Interviewer: The target is YunG from Bacillus, possibly a single domain of it: MDNVKKKQIYDMLIKSWSIETSLKWTSENPAKGQCGVTALVVQEIYGGKIKKMKVGEVWHFYNFIGGQRVDFTETQFNEKLKYMGVESNREEAFADTAEKQYGILKEKITKELKLSFDS

The starting minibinder is: QSNGISAAELLRRLRRNRPFVKKRFGIDPDDVKPNELRAAYAAFQAAGGSASDPDALSEPDFSIFLRALNDVRAQ

In silico complex, binder last:
Amino acid sequence: MDNVKKKQIYDMLIKSWSIETSLKWTSENPAKGQCGVTALVVQEIYGGKIKKMKVGEVWHFYNFIGGQRVDFTETQFNEKLKYMGVESNREEAFADTAEKQYGILKEKITKELKLSFDS
Amino acid sequence: QSNGISAAELLRRLRRNRPFVKKRFGIDPDDVKPNELRAAYAAFQAAGGSASDPDALSEPDFSIFLRALNDVRAQ
């Protein structure tokens, strides 16, 4: 996945992330708490693997697409991550995901994809 | 020592008590992650709580668990 595509996806995520997709959402940190829902939706649309790593006391989920690390929610952290990730899967990411928040993000991203095609 | 309670069982108890859970603790069960339930129950057990069945949690113990759940979700 090239950098132009990553920026397009990130721009759609920024528009879609809200308090409805994470209770920790703020305008200053819109990616906060979004890693599970985002990893699931991105993998569903663009394929690849889900990976995980410990950040503090919690698991952080991200994507691995075309042999590249793709972490759209890394912006939630104040410091640069040292990626020591291990393999994960959709089941583990769903365990870090509220079902309503996932459904809302999936619907919003699907809508954004349709708008980008129609405009 | 316990047999473990699944996140699905804990979530079912929350949903069955939705008015209490929402009004008293500000928790919408539909916004709760399975891993938050697991972490909150582990904290409940570490504080001396025990139950092999979430339906066996007394109202005081359920409230302690829900407080632990709010603490986990605030992190």

Designer: All structures and binding effects here are model predictions, so experiments might show something different.

Interviewer: The first step makes A8E in the binder's first helix and S58P in a loop. Neither old residue keeps contact with the target. What happens?

Designer: Predicted binding is about the same, so the starting sequence remains the working design. Both new residues stay off the interface, though binder Q75 loses a backbone hydrogen bond to target K24.

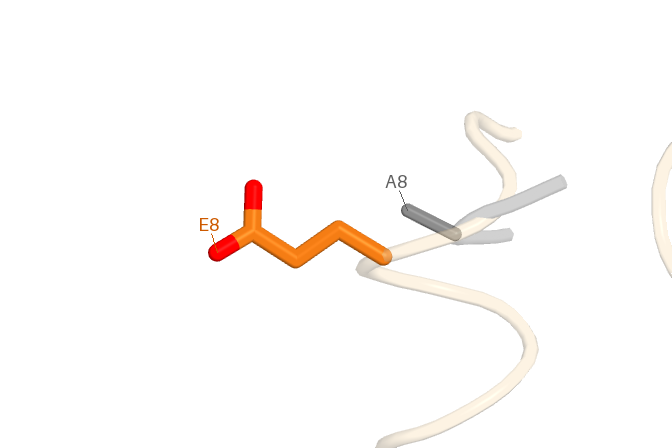
A8E, with no target residue close enough to draw; close-ups show old side chains in gray, new ones in orange and target residues in blue. These views use one predicted model apiece and draw its polar contacts as dashes; the text goes by what most predictions agree on, which may be fewer bonds.

Interviewer: What about Q75S, replacing the final residue, which makes that bond to target K24?

Designer: It ranks level and is not kept. Serine makes the same bond, plausibly because it needs only the backbone. Elsewhere, binder D31 loses its salt bridge with target K100.

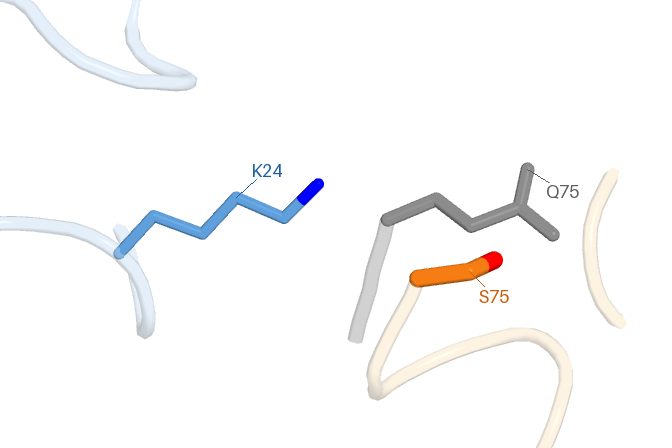
Q75S with target K24.

Interviewer: Next come K33Q and R73H, both in loops. Binder K33 lies against target D96, T97 and A98, while R73 grazes target L23 and K24.

Designer: The pair is predicted to bind worse, with no reliable placement on the target. Losing positive charge near the acidic D96 might matter, but the two effects can't be separated.

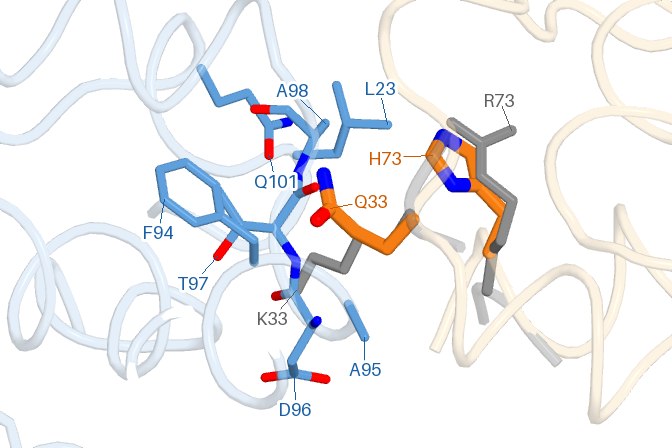
K33Q and R73H laid onto the earlier pose, with target L23, F94 to A98 and Q101.

Interviewer: And K33T with P34V? The lysine has those same neighbours, and the proline, in the binder's second helix, rests on target A95.

Designer: This also ranks lower, and the pose is uncertain. Both new side chains branch close to the backbone, which may suit the turn into the helix poorly. Either could be responsible.

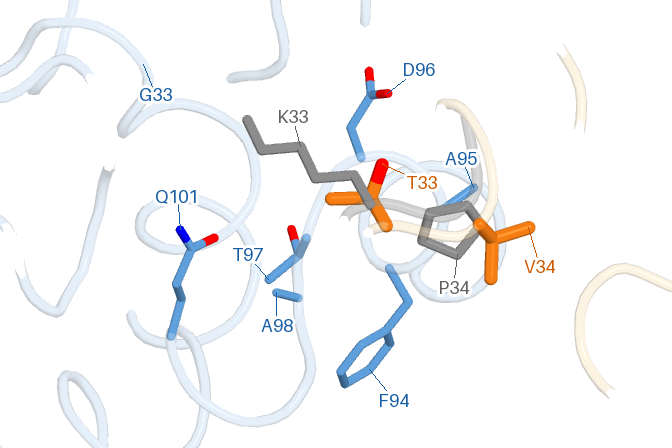
K33T and P34V with target G33, F94 to A98 and Q101.

Interviewer: D31L replaces a loop aspartate that touches target L23 and forms a salt bridge with target K100. How does it fare?

Designer: Predicted binding is stronger, and this becomes the working design. Leucine settles against target K100 and Q101, while binder Q75 loses its bond to target K24. Nonpolar contact with those long side chains is probably worth more than an exposed charge pair.

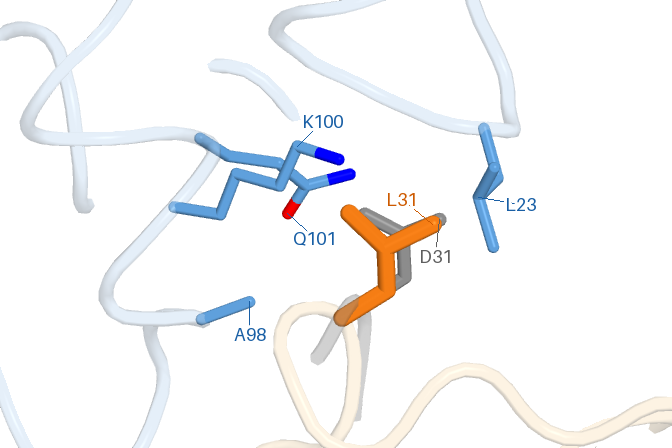
D31L with target L23, A98, K100 and Q101.

Interviewer: Now P34T alone, at the proline resting on target A95.

Designer: The predicted effect is strongly negative, and no dependable pose emerges. Proline's ring may both fix the start of the helix and fit against the alanine, a combination neither threonine nor valine offers.

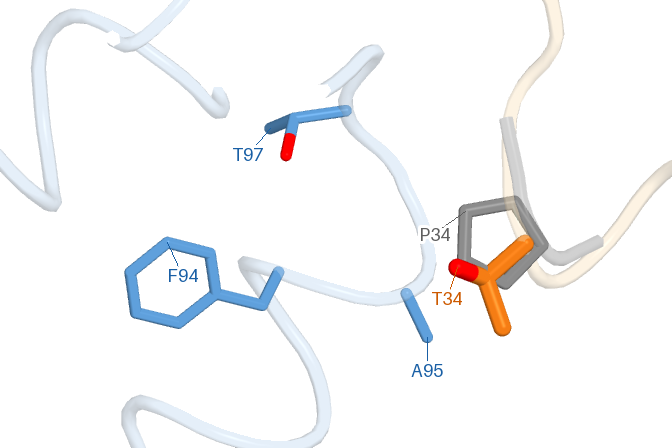
P34T with target F94, A95 and T97.

Interviewer: What of D30E with K33S? Binder D30 lies against target K100, bonded backbone to backbone, and K33 covers target D96 to A98.

Designer: Predicted binding holds steady, so neither is kept. E30 preserves the K100 contacts but sits near the like charge of target E99. S33 touches only D96 and T97. Binder N35 gains a hydrogen bond to target D96, while L31 loses target Q101. Gains and losses may cancel, but the lysine appears dispensable.

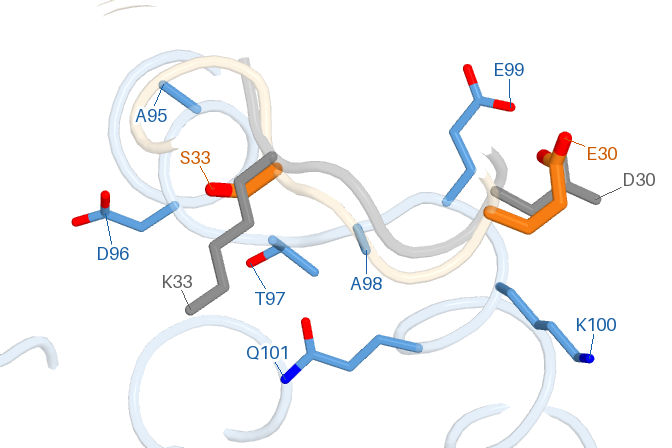
K33S and D30E with target A95 to Q101.

Interviewer: Then K33F, at the same lysine beside target D96 to A98?

Designer: That is expected to be a much weaker binder, with no trustworthy pose. A rigid aromatic ring may be too bulky for this tight, largely polar spot.

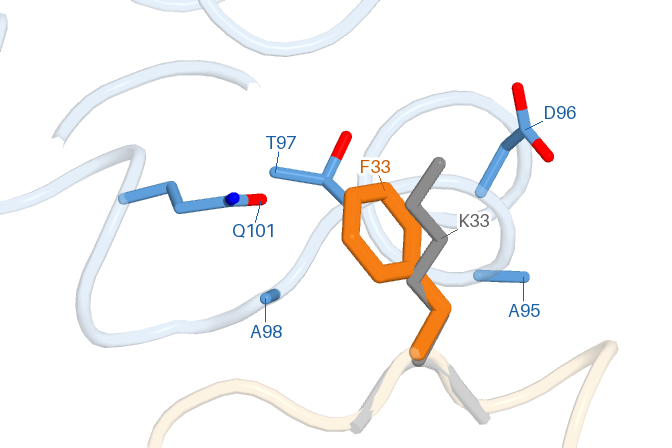
K33F laid onto the earlier pose, with target A95 to A98 and Q101.

Interviewer: D28L and D30N change two loop aspartates. The first has a salt bridge with target K100, and the second leans on that lysine and bonds to its backbone.

Designer: The variant ranks far lower and can't be placed with confidence. Removing both negative charges beside K100 is a likely cause, though neither replacement is isolated.

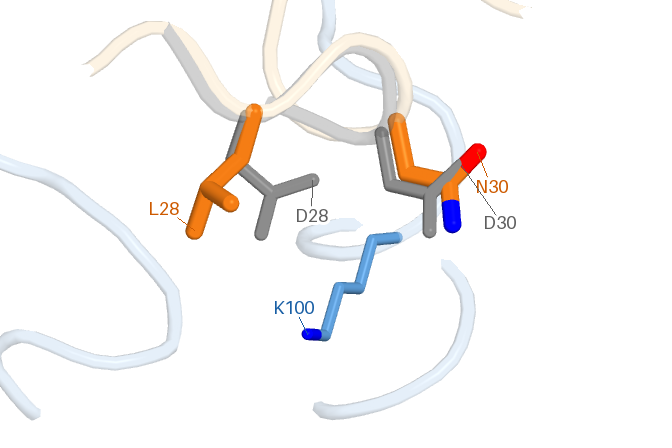
D28L and D30N laid onto the earlier pose, with target K100.

Interviewer: K33S returns, now with Q75Y. The lysine touches target D96 to A98, and the glutamine currently has no lasting contact.

Designer: This is predicted to bind better, and both replacements enter the working design. The pose shifts. Y75 nestles against target V55, V58, Q76 and F77, with backbone hydrogen bonds to Q34, C35 and Q76. S33 keeps target D96 and T97, binder N35 touches and hydrogen bonds to D96, and L31 reaches target E20. An aromatic ring on that mostly hydrophobic patch is an attractive explanation, but serine may contribute too.

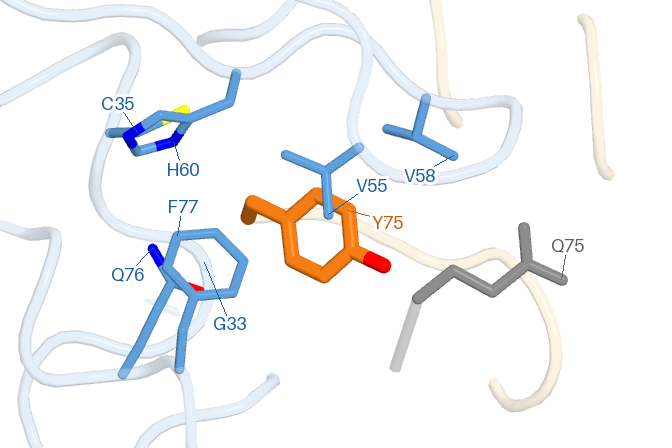
Q75Y, with the old binder laid onto the new pose, beside target G33, C35, V55, V58, H60, Q76 and F77.

Interviewer: Suppose L31D and Y75Q restore the starting residues. The leucine now touches target E20, L23, K100 and Q101, and the tyrosine occupies the patch around target F77.

Designer: Predicted binding is far weaker, and the pose becomes unreliable. Polar side chains presumably can't supply the same hydrophobic contact, though each one's share is unknown.

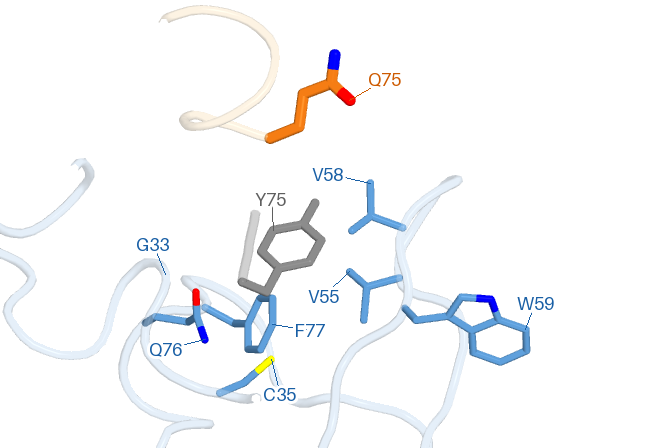
Y75Q laid onto the earlier pose, with target G33, C35, V55, V58, W59, Q76 and F77.

Interviewer: How about I27V and D30S? In this binder loop, I27 rests against target L23 and D30 against target K100.

Designer: Together they rank lower. The shorter valine only brushes L23. Serine still touches K100 but has no charge, and binder R18 now sits near that lysine. Reduced packing, poorer charge balance or both could explain it.

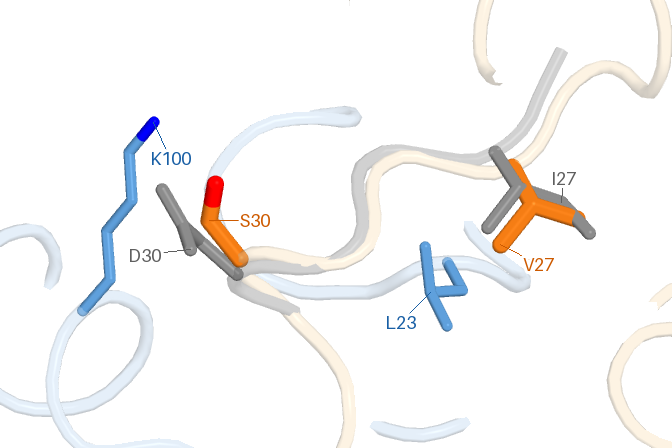
I27V and D30S with target L23 and K100.

Interviewer: Y75R comes alone, replacing the ring against target V55, V58, Q76 and F77.

Designer: It is predicted to bind worse. The pose moves, and arginine leaves the patch, making just a backbone hydrogen bond to target K24. Binder N70 and V72 lose their own bonds to K24, and L31 loses target E20. This suggests tyrosine anchors the tail in a way a flexible, charged side chain cannot.

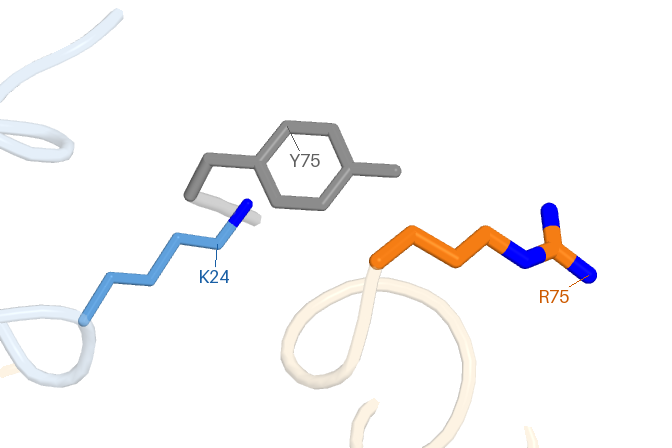
Y75R, with the old binder laid onto the new pose, beside target K24.

Interviewer: Next is L31D with N70E. The leucine contacts target E20, L23, K100 and Q101, and N70, in the binder's third helix, has a backbone hydrogen bond to target K24.

Designer: The variant is expected to be a far weaker binder, without a credible pose. Aspartate would trade nonpolar contact for a charge near the acidic E20. That fits leucine's earlier advantage, but N70E may also hurt.

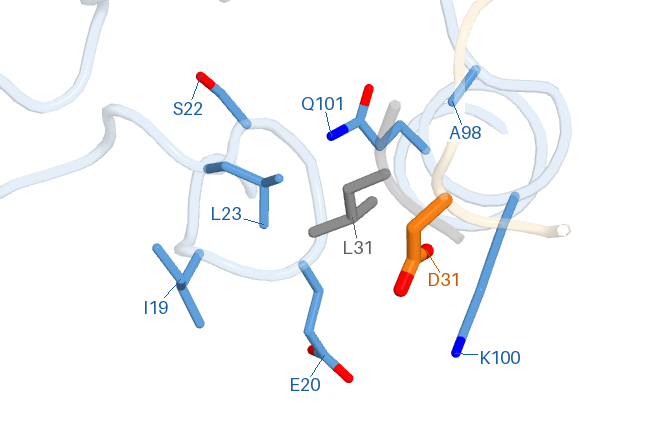
L31D with target I19, E20, S22, L23, A98, K100 and Q101.

Interviewer: And S33P with V72H? The serine touches target D96 and T97, and the valine, in the binder's tail, makes a backbone hydrogen bond to target K24.

Designer: The predicted effect is large and negative. P33 keeps those contacts and adds target A98, but the pose shifts and H72 comes away. Binder L31 loses target E20 and L23, and N70 loses K24. A stiffened loop or a disturbed tail could be the cause.

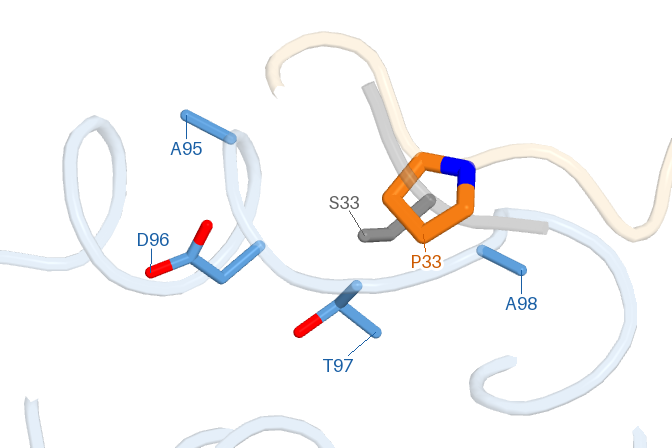
S33P with target A95 to A98.

Interviewer: G26S changes a loop glycine with no stable contact to the target.

Designer: It ranks higher and joins the working design. Serine only skims target L23, while R15, in the binder's first helix, gains a salt bridge with target E99. The benefit may be indirect, through a less flexible loop.

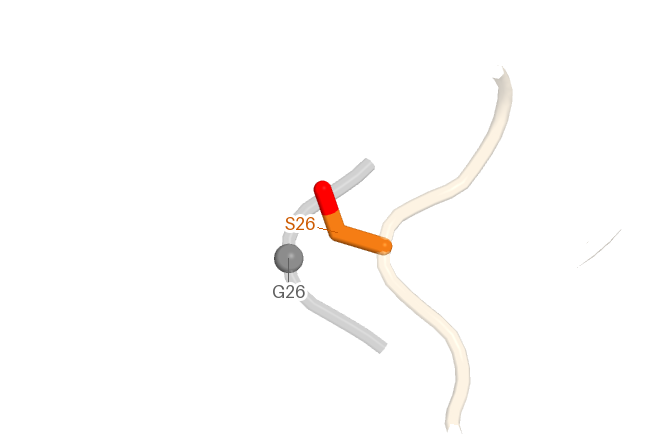
G26S, with no target residue close enough to draw.

Interviewer: What does D53S do, at a loop position off the interface?

Designer: Predicted binding is essentially unchanged, and it isn't adopted. Serine also stays clear of the target, which probably explains it.

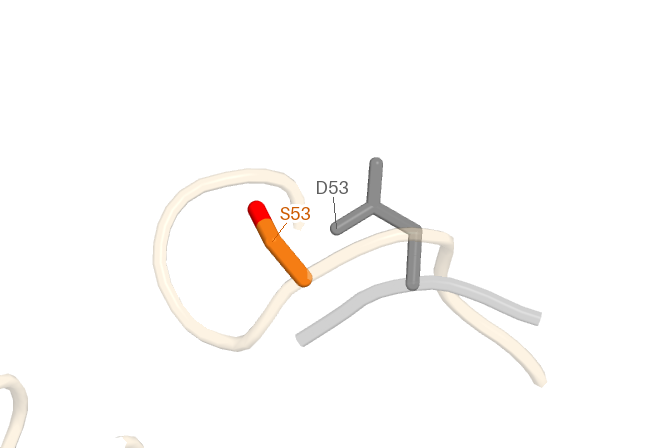
D53S, with no target residue close enough to draw.

Interviewer: R38Y replaces an arginine in the binder's second helix that lightly touches target A95.

Designer: It is predicted to bind much worse. Tyrosine makes no lasting contact, the pose shifts, and binder L31 loses target E20, L23 and Q101. The arginine's slight contact doesn't explain so large an effect.

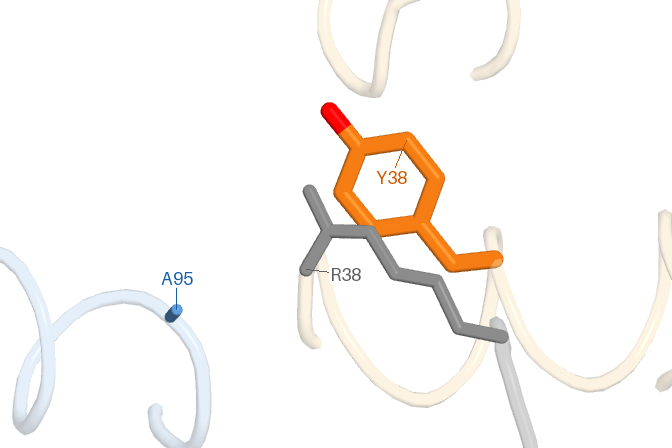
R38Y with target A95.

Interviewer: And R67D, reversing a charge in the binder's third helix that has no regular target partner?

Designer: It ranks about the same, so the working design stands. Aspartate finds no partner either, suggesting that charge matters little here.

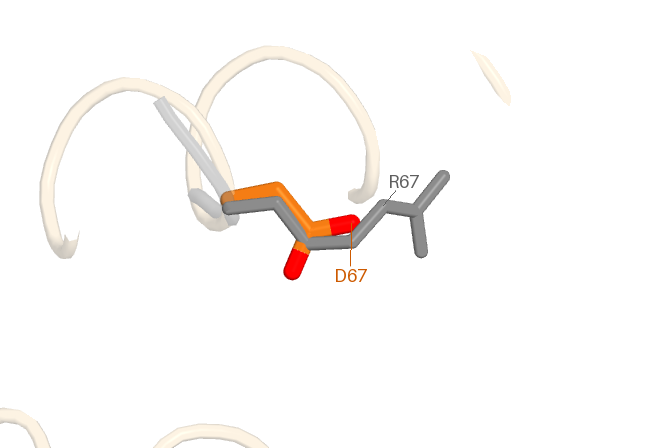
R67D, with no target residue close enough to draw.

Interviewer: Which design is best overall?

Designer: The one carrying G26S, D31L, K33S and Q75Y. It is predicted to bind far better than the start, with a confidently modelled interface. Its sequence is: QSNGISAAELLRRLRRNRPFVKKRFSIDPDLVSPNELRAAYAAFQAAGGSASDPDALSEPDFSIFLRALNDVRAY

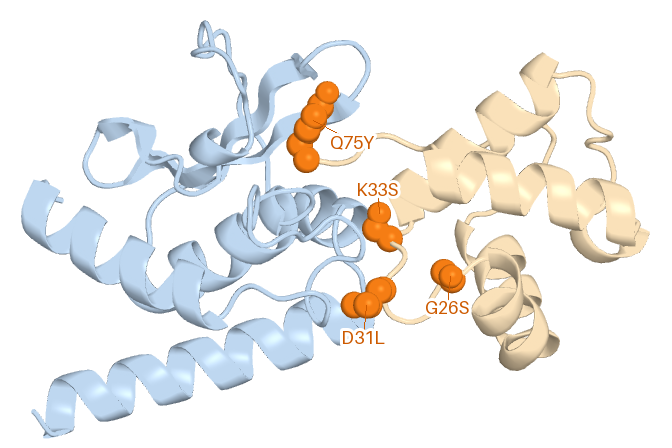
The final complex, with the target pale blue, the binder pale orange and side chains that differ from the start as orange spheres.

Interviewer: What does this target want from a binder?

Designer: The predictions favor two hydrophobic anchors: leucine at binder position 31, against target E20, T21, L23, K100 and Q101, and tyrosine at 75, against target V55, V58, Q76 and F77. Backbone hydrogen bonds from binder V72 and Y75 help hold the tail.

Around these, they favor acidic residues at binder 28 and 30 beside target K100, and R15 paired with target E99. Binder S33, P34 and N35 fit closely along target A95 to T97, with asparagine supplying hydrogen bonds. Serine is preferred to glycine at 26.

In the binder, the predictions argue against aspartate at 31, phenylalanine at 33, losing proline 34, tyrosine at 38 and arginine at 75. Shortening I27 and altering N70 or V72 are also suspect, though those appear only in paired replacements.